Client: The target is Legionella D-lyxose ketol-isomerase: MDDSSFREIIAKDEDFLIFKLNIDKDTNLPNHKPKGQTTIIPIRGKGYLTKNGDKIEIKPGTAIGLTPNDTHCLVTETSLEVLVVEIL

The starting nanobody is: QVQLVESGGGLVQPGGSLRLSCAASGSISSLFVVGWYRQAPGEQRESVASMFIAGYTFYADSVKGRFTISRDNAKNTVALQMNSLKPEDTAVYYCHALRLGKRGLPVYWGQGTQVTVSS

Predicted starting complex, target first:
């Protein structure tokens, strides 16, 4: 689980946390509650995110918004790189 | 709605430079993320560079130190300065923007501009 993904901090200040998340192919990352409003911006690869029971595609050209009240899990179909922007 | 139109692509020799420009219709100052993706033949589209609200930037590892993203809110443009170009940079380059909205995250794409790096 942790060995199949890692994150790289791009920027952090009082208002924002921006990081890159790299996830191996065929990975299921379990439910995670974000600290604040979160935007997932795919760099490359594909997969999907289950958001409150709804399946949402992850691929370049999409953007996924999450709030602290959303429950979600992320499943990769290929190796996946995403940018994550958290508003604190 | 935001419409994005790229320009500045072309043919250049390895080691050369190009500057891509993306003109936006509608206020670019309200955009949460602006950036550039590229797609080579037979490859998946990938993010190259992004500029976030507050001016933070992201660059793909393959272009760090060679490419610079910039934004001119007064001219409503986003630019990508590409230096030390390599044949591997050959692709169609797409301007990309993301707006925060109450009903999802509206995503906008340009039509693309071809960049060819060849001897």
């Amino acid at each position: 689980m942790d060995d199949s993904s890692f994150r790289e901090i791009i920027a952090k200040d009082e208002d924002f946390l921006i990081f890159k998340l790299n996830i191996d192919k065929d990975t299921n990352l379990p439910n995670h509650k974000p600290k604040g409003q979160t935007t997932i911006i795919p760099i490359r690869g594909k997969g999907y995110l289950t958001k409150n029971g709804d399946k949402i595609e992850i691929k370049p050209g999409t953007a996924i918004g999450l709030t602290p009240n959303d429950t979600h899990c992320l499943v990769t179909e290929t190796s996946l790189e995403v940018l994550v922007v958290e508003i604190l | 709605q935001v419409q994005l139109v790229e320009s500045g692509g072309g043919l250049v020799q390895p080691g050369g430079s190009l500057r891509l420009s993306c003109a936006a219709s509608g206020s670019i100052s309200s955009l949460f993320v602006v950036g550039w993706y590229r797609q080579a033949p037979g490859e998946q589209r990938e993010s190259v560079a992004s500029m976030f609200i507050a001016g933070y930037t992201f660059y793909a590892d393959s272009v760090k130190g060679r490419f610079t993203i910039s934004r001119d809110n007064a001219k409503n443009t986003v630019a990508l300065q590409m230096n030390s170009l390599k044949p591997e940079d050959t692709a169609v380059y797409y301007c990309h923007a993301l707006r925060l909205g109450k009903r999802g995250l509206p995503v906008y794409w340009g039509q693309g501009t071809q960049v060819t790096v060849s001897s």

Consultant: All structures and binding outcomes here are computed, not measured.

Client: Numbering each chain sequentially, tell me whether the nanobody substitutions Phe58Val and Leu105Phe affect binding.

Consultant: They seem to: predicted binding weakens. Phe58 in CDR2 packs on target Ile10, Ile43 and Leu83, and Leu105 in CDR3 on target Thr39 and Ala63 through Gly65. The variant has no reliable pose, and either substitution could be responsible.

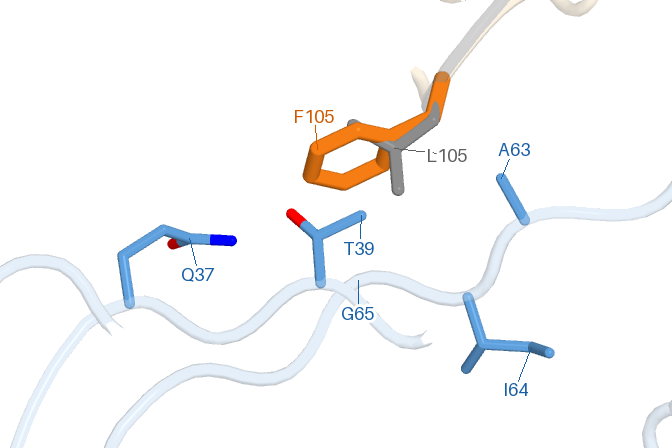
Leu105Phe overlaid on the earlier pose near target Thr39 and Ala63, with the old side chain gray, the new orange and target residues blue. Here and below, any dashes link polar atoms that lie close in one sampled model; a bond that most other predictions lack is treated as absent in the text.

Client: Is Tyr56Arg favourable for binding?

Consultant: No, it is predicted to be unfavourable. Tyr56 in CDR2 packs on target Ala11, Asp13 and Ile18 and hydrogen-bonds to Asp13. Arginine could pair with aspartate, yet its binding position is uncertain, suggesting charge cannot replace the ring.

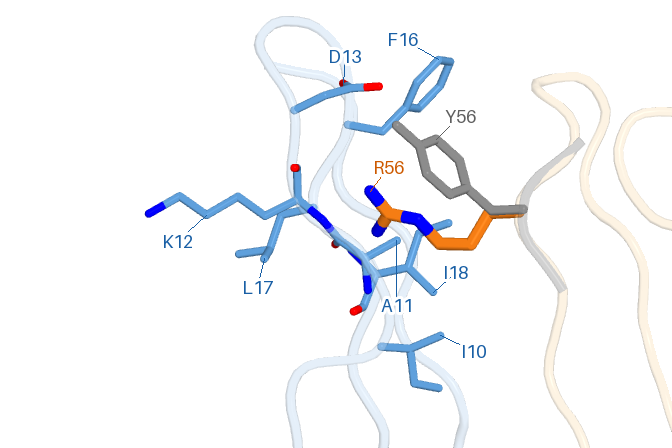
Tyr56Arg overlaid on the earlier pose near target Ala11, Asp13 and Ile18.

Client: Is Phe58Asp a stronger or weaker binder than the current lead?

Consultant: A weaker one, by prediction, with no dependable pose. Burying a charge against target Ile10, Ile43 and Leu83 is probably costly.

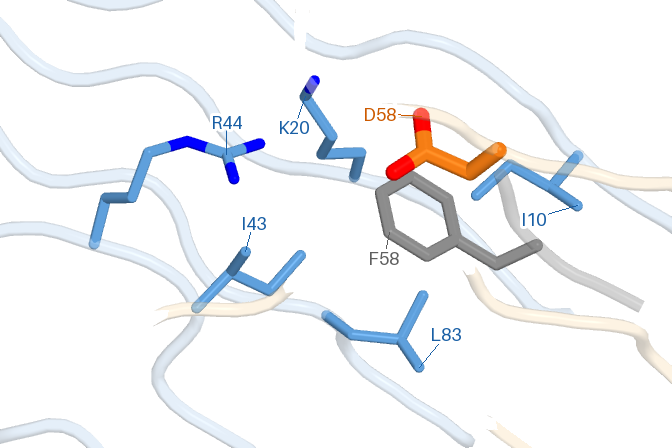
Phe58Asp near target Ile10, Ile43 and Leu83.

Client: Do Thr57Trp and Phe58Gln affect binding?

Consultant: They seem to: modelled binding weakens. Thr57 in CDR2 only grazes target Ile10, so losing the Phe58 ring is the likelier cause, but the pose is unresolved and the effects are inseparable.

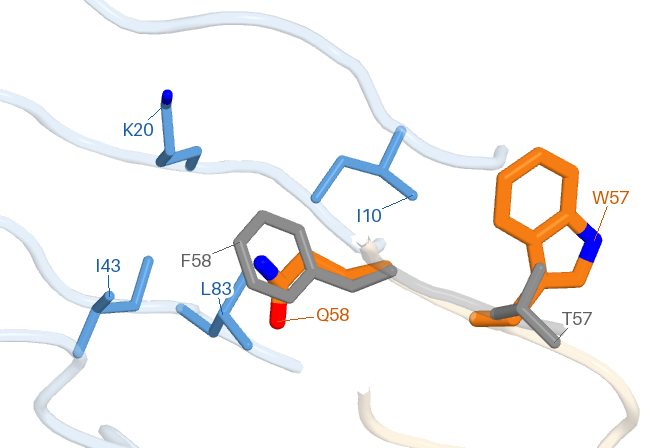
Thr57Trp and Phe58Gln overlaid on the earlier pose near target Ile10 and Ile43.

Client: Is Phe52Thr with Leu98Phe favourable?

Consultant: No, unfavourable in the prediction. Phe52 in CDR2 covers target Ile18, Leu83 and Val85, while Leu98 in CDR3 meets target Ile41 and Ala63. Shrinking one or enlarging the other may spoil the fit; no clear pose emerges.

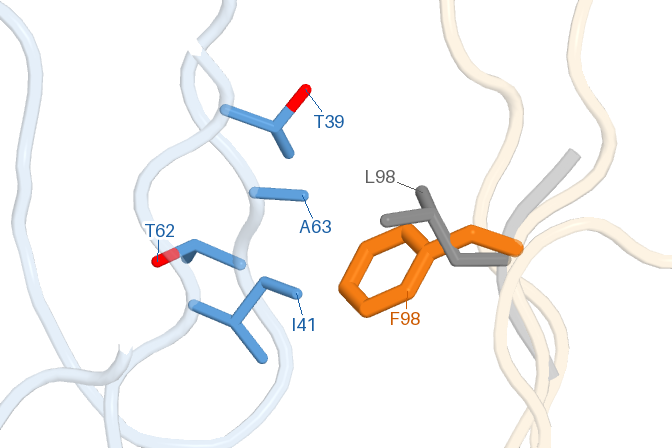
Leu98Phe overlaid on the earlier pose near target Ile41 and Ala63.

Client: Does Phe52Asn alone make a stronger or weaker binder?

Consultant: A weaker one is predicted, without a trustworthy pose. A small polar amide presumably cannot cover the hydrophobic strand residues beneath Phe52.

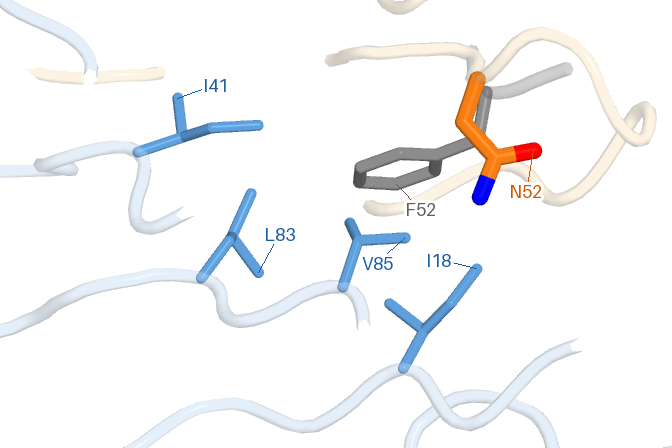
Phe52Asn overlaid on the earlier pose near target Ile18, Leu83 and Val85.

Client: Tell me whether Ile53Pro affects binding.

Consultant: It seems to: predicted binding improves greatly, making this the current lead. Both residues pack on target Phe16, so the contacts don't explain the gain. Proline may stiffen CDR2 in a useful shape.

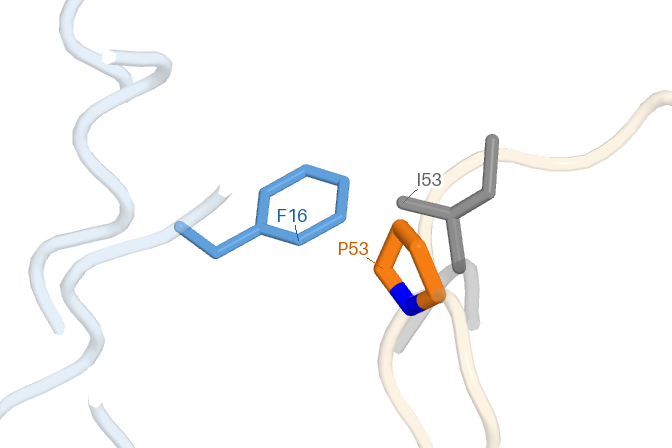
Ile53Pro beside target Phe16.

Client: Could you say whether Phe52Gln with Phe58Leu is favourable?

Consultant: No, it is computed to be highly unfavourable. Both rings leave the hydrophobic patch around target Leu83, and the variant cannot be placed reliably. Their separate costs are unknown.

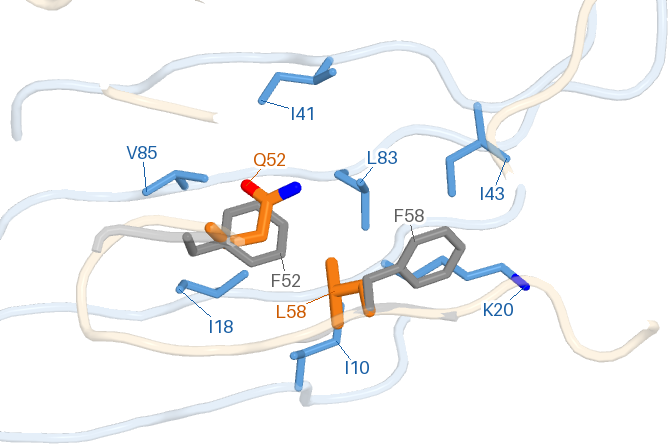
Phe52Gln and Phe58Leu overlaid on the earlier pose near target Ile18, Ile43 and Leu83.

Client: Which describes Phe58Tyr with Leu105Ile, stronger or weaker?

Consultant: Much stronger, by prediction, and it becomes the current lead. Tyr58 retains the ring's contacts with target Ile10, Ile43 and Leu83. Position 105 keeps target Ala63 and trades Ile64 for Thr39 and Gly65. Binder Phe52 gains target Ile10, while binder Phe32 and Leu98 lose target Thr39 and Ala63, respectively. Neither substitution can claim the credit alone.

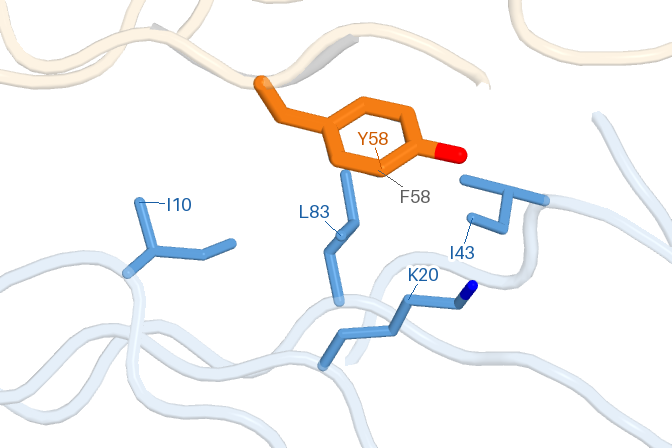
Phe58Tyr near target Ile10, Ile43 and Leu83.

Client: Do Pro53Ala and Tyr58Asn affect binding?

Consultant: They seem to: predicted binding weakens sharply, and the pose becomes uncertain. The proline against target Phe16 and the ring against target Ile10, Ile43 and Leu83 disappear together, and both losses may matter.

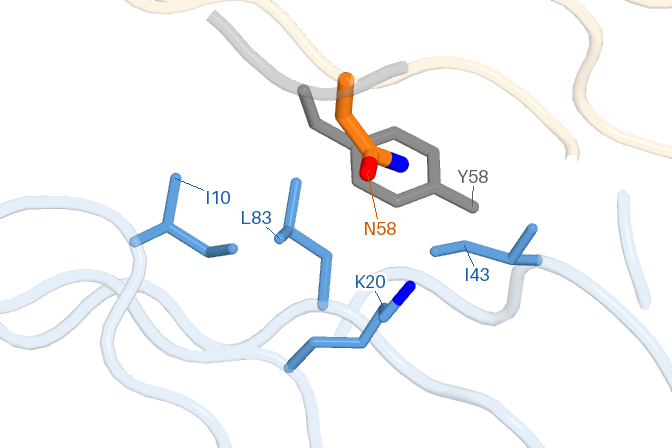
Tyr58Asn near target Ile10, Ile43 and Leu83.

Client: Is Val107Asp favourable?

Consultant: No, unfavourable as modelled. Val107 in CDR3 brushes target Gly61 and Ala63. Aspartate makes no lasting contact, and binder Phe52 loses target Ile10. The charge probably finds no partner here.

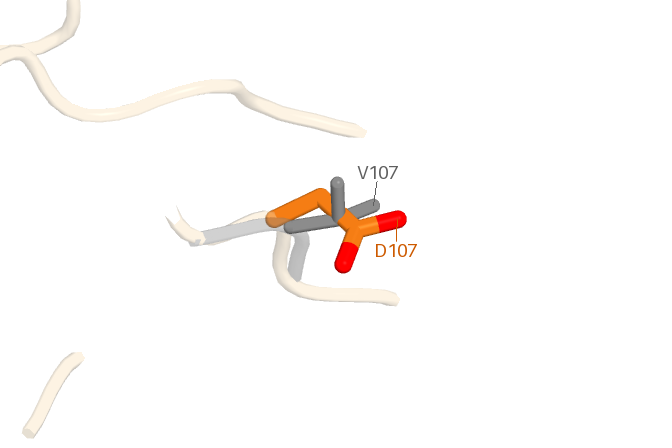
Val107Asp, with the old binder overlaid on the new pose and no target residue close enough to draw.

Client: Is Ala54Lys with Ile105Pro stronger or weaker?

Consultant: Stronger in the prediction, so this is now the current lead. Ala54 in CDR2 has no stable contact, whereas lysine forms salt bridges with target Asp13 and Asp15 and packs on Phe16. Pro105 exchanges target Thr39 for Ile64. Binder Phe32 also reaches target Phe16, binder Tyr37 meets target Gly61, and binder His96 hydrogen-bonds to that glycine's backbone. The salt bridges plausibly help, but their contribution isn't isolated.

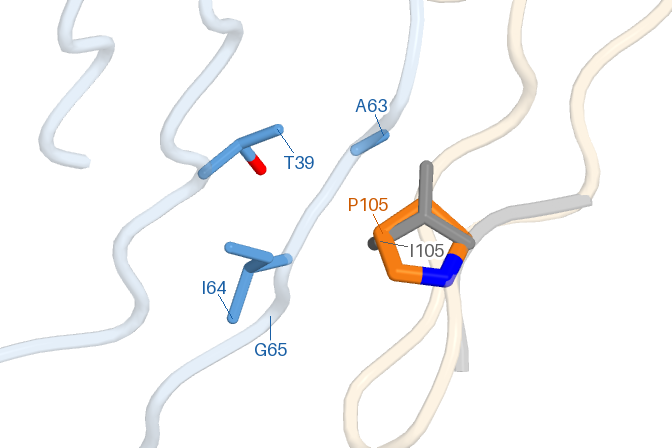
Ile105Pro near target Thr39, Ala63, Ile64 and Gly65.

Client: Tell me whether Thr57Phe and Pro105Tyr affect binding.

Consultant: They seem to: computed binding weakens greatly. Position 57 still just skims target Ile10. Tyr105 hydrogen-bonds to target Gln37 and keeps Gly65 but leaves Ala63 and Ile64. Binder Val33, Tyr37 and Phe52 lose target Ile41, Gly61 and Ile10, respectively. The bulk at 105 may displace the binder, though Phe57 could contribute.

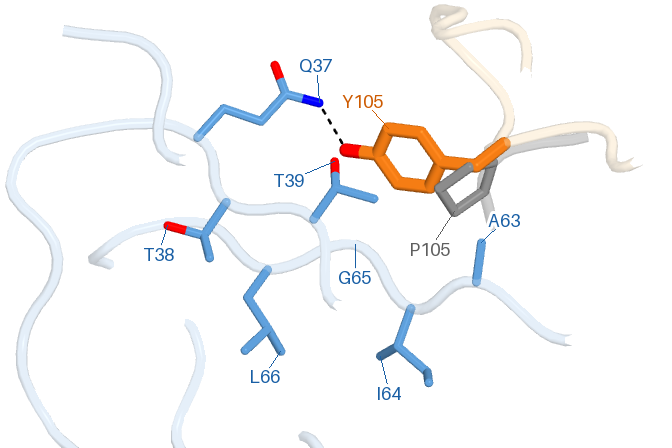
Pro105Tyr near target Gln37, Ala63, Ile64 and Gly65.

Client: Is Tyr56Phe favourable?

Consultant: No, it is predicted to be unfavourable. The ring keeps target Ala11 and gains Phe16, but loses Ile18 and the Asp13 hydrogen bond. The hydroxyl probably helps hold it in place.

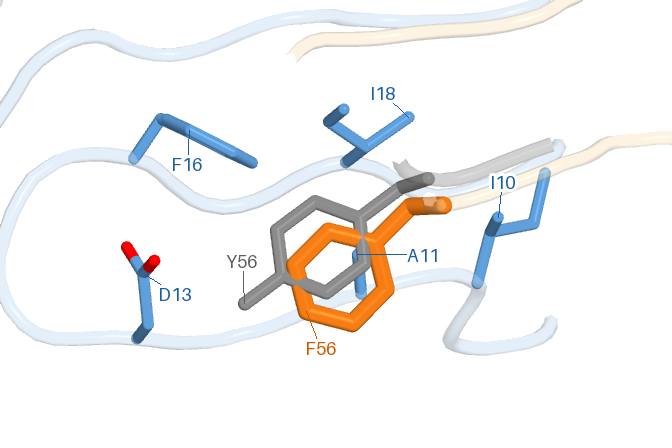
Tyr56Phe near target Ala11, Asp13, Phe16 and Ile18.

Client: Is Thr57Ile with His96Tyr stronger or weaker?

Consultant: Neither; predicted binding is about equivalent, and the current lead stays. Position 57 remains marginal. In CDR3, Tyr96 gives up the backbone hydrogen bond to target Gly61 and packs on target Ile41, perhaps an even trade.

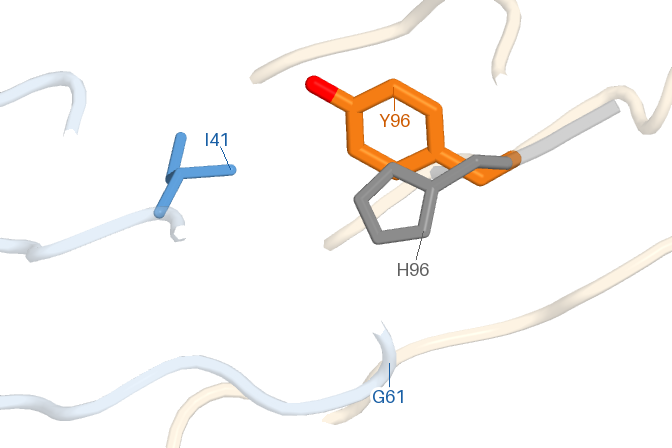
His96Tyr near target Ile41 and Gly61.

Client: Does Leu100Ile affect binding?

Consultant: It seems to: modelled binding weakens. Leu100 in CDR3 packs on target Gln37 and Ile87, while isoleucine meets Thr39 instead, and several contacts elsewhere slip. Branching nearer the backbone may fit less well.

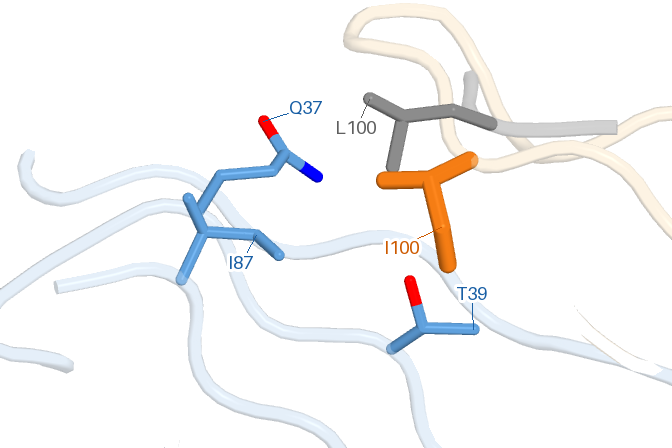
Leu100Ile near target Gln37, Thr39 and Ile87.

Client: Which design is best overall?

Consultant: The one carrying Ile53Pro, Ala54Lys, Phe58Tyr and Leu105Pro. It is predicted to bind far better than the start, with a confidently modelled interface: QVQLVESGGGLVQPGGSLRLSCAASGSISSLFVVGWYRQAPGEQRESVASMFPKGYTYYADSVKGRFTISRDNAKNTVALQMNSLKPEDTAVYYCHALRLGKRGPPVYWGQGTQVTVSS

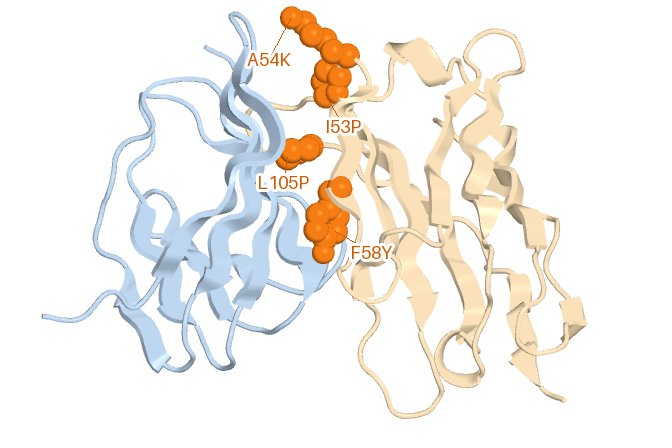
The final complex, with the target pale blue, the binder pale orange and side chains differing from the start as orange spheres.

Client: What does this target want from a binder?

Consultant: The predictions favour aromatic rings at binder positions 52 and 58, covering target Ile10, Ile18, Ile43, Leu83 and Val85. They favour Pro53 against target Phe16 and Tyr56, with both ring and hydroxyl, at target Asp13. Lys54 beside target Asp13 and Asp15 and a compact nonpolar residue at 105 also appear suitable, though each improvement involving them comes from a pair.

In CDR3, Leu100 is preferred against target Ile87 and Val107 near target Ala63, while 96 appears more tolerant. The unvaried framework contributes backbone hydrogen bonds from binder Gln44 and Ser47 to target Gly45 and Ile43.

The predictions discourage giving up the rings at 52 and 58, arginine or phenylalanine at 56, aspartate at 107 and, more tentatively, aromatic bulk at 105.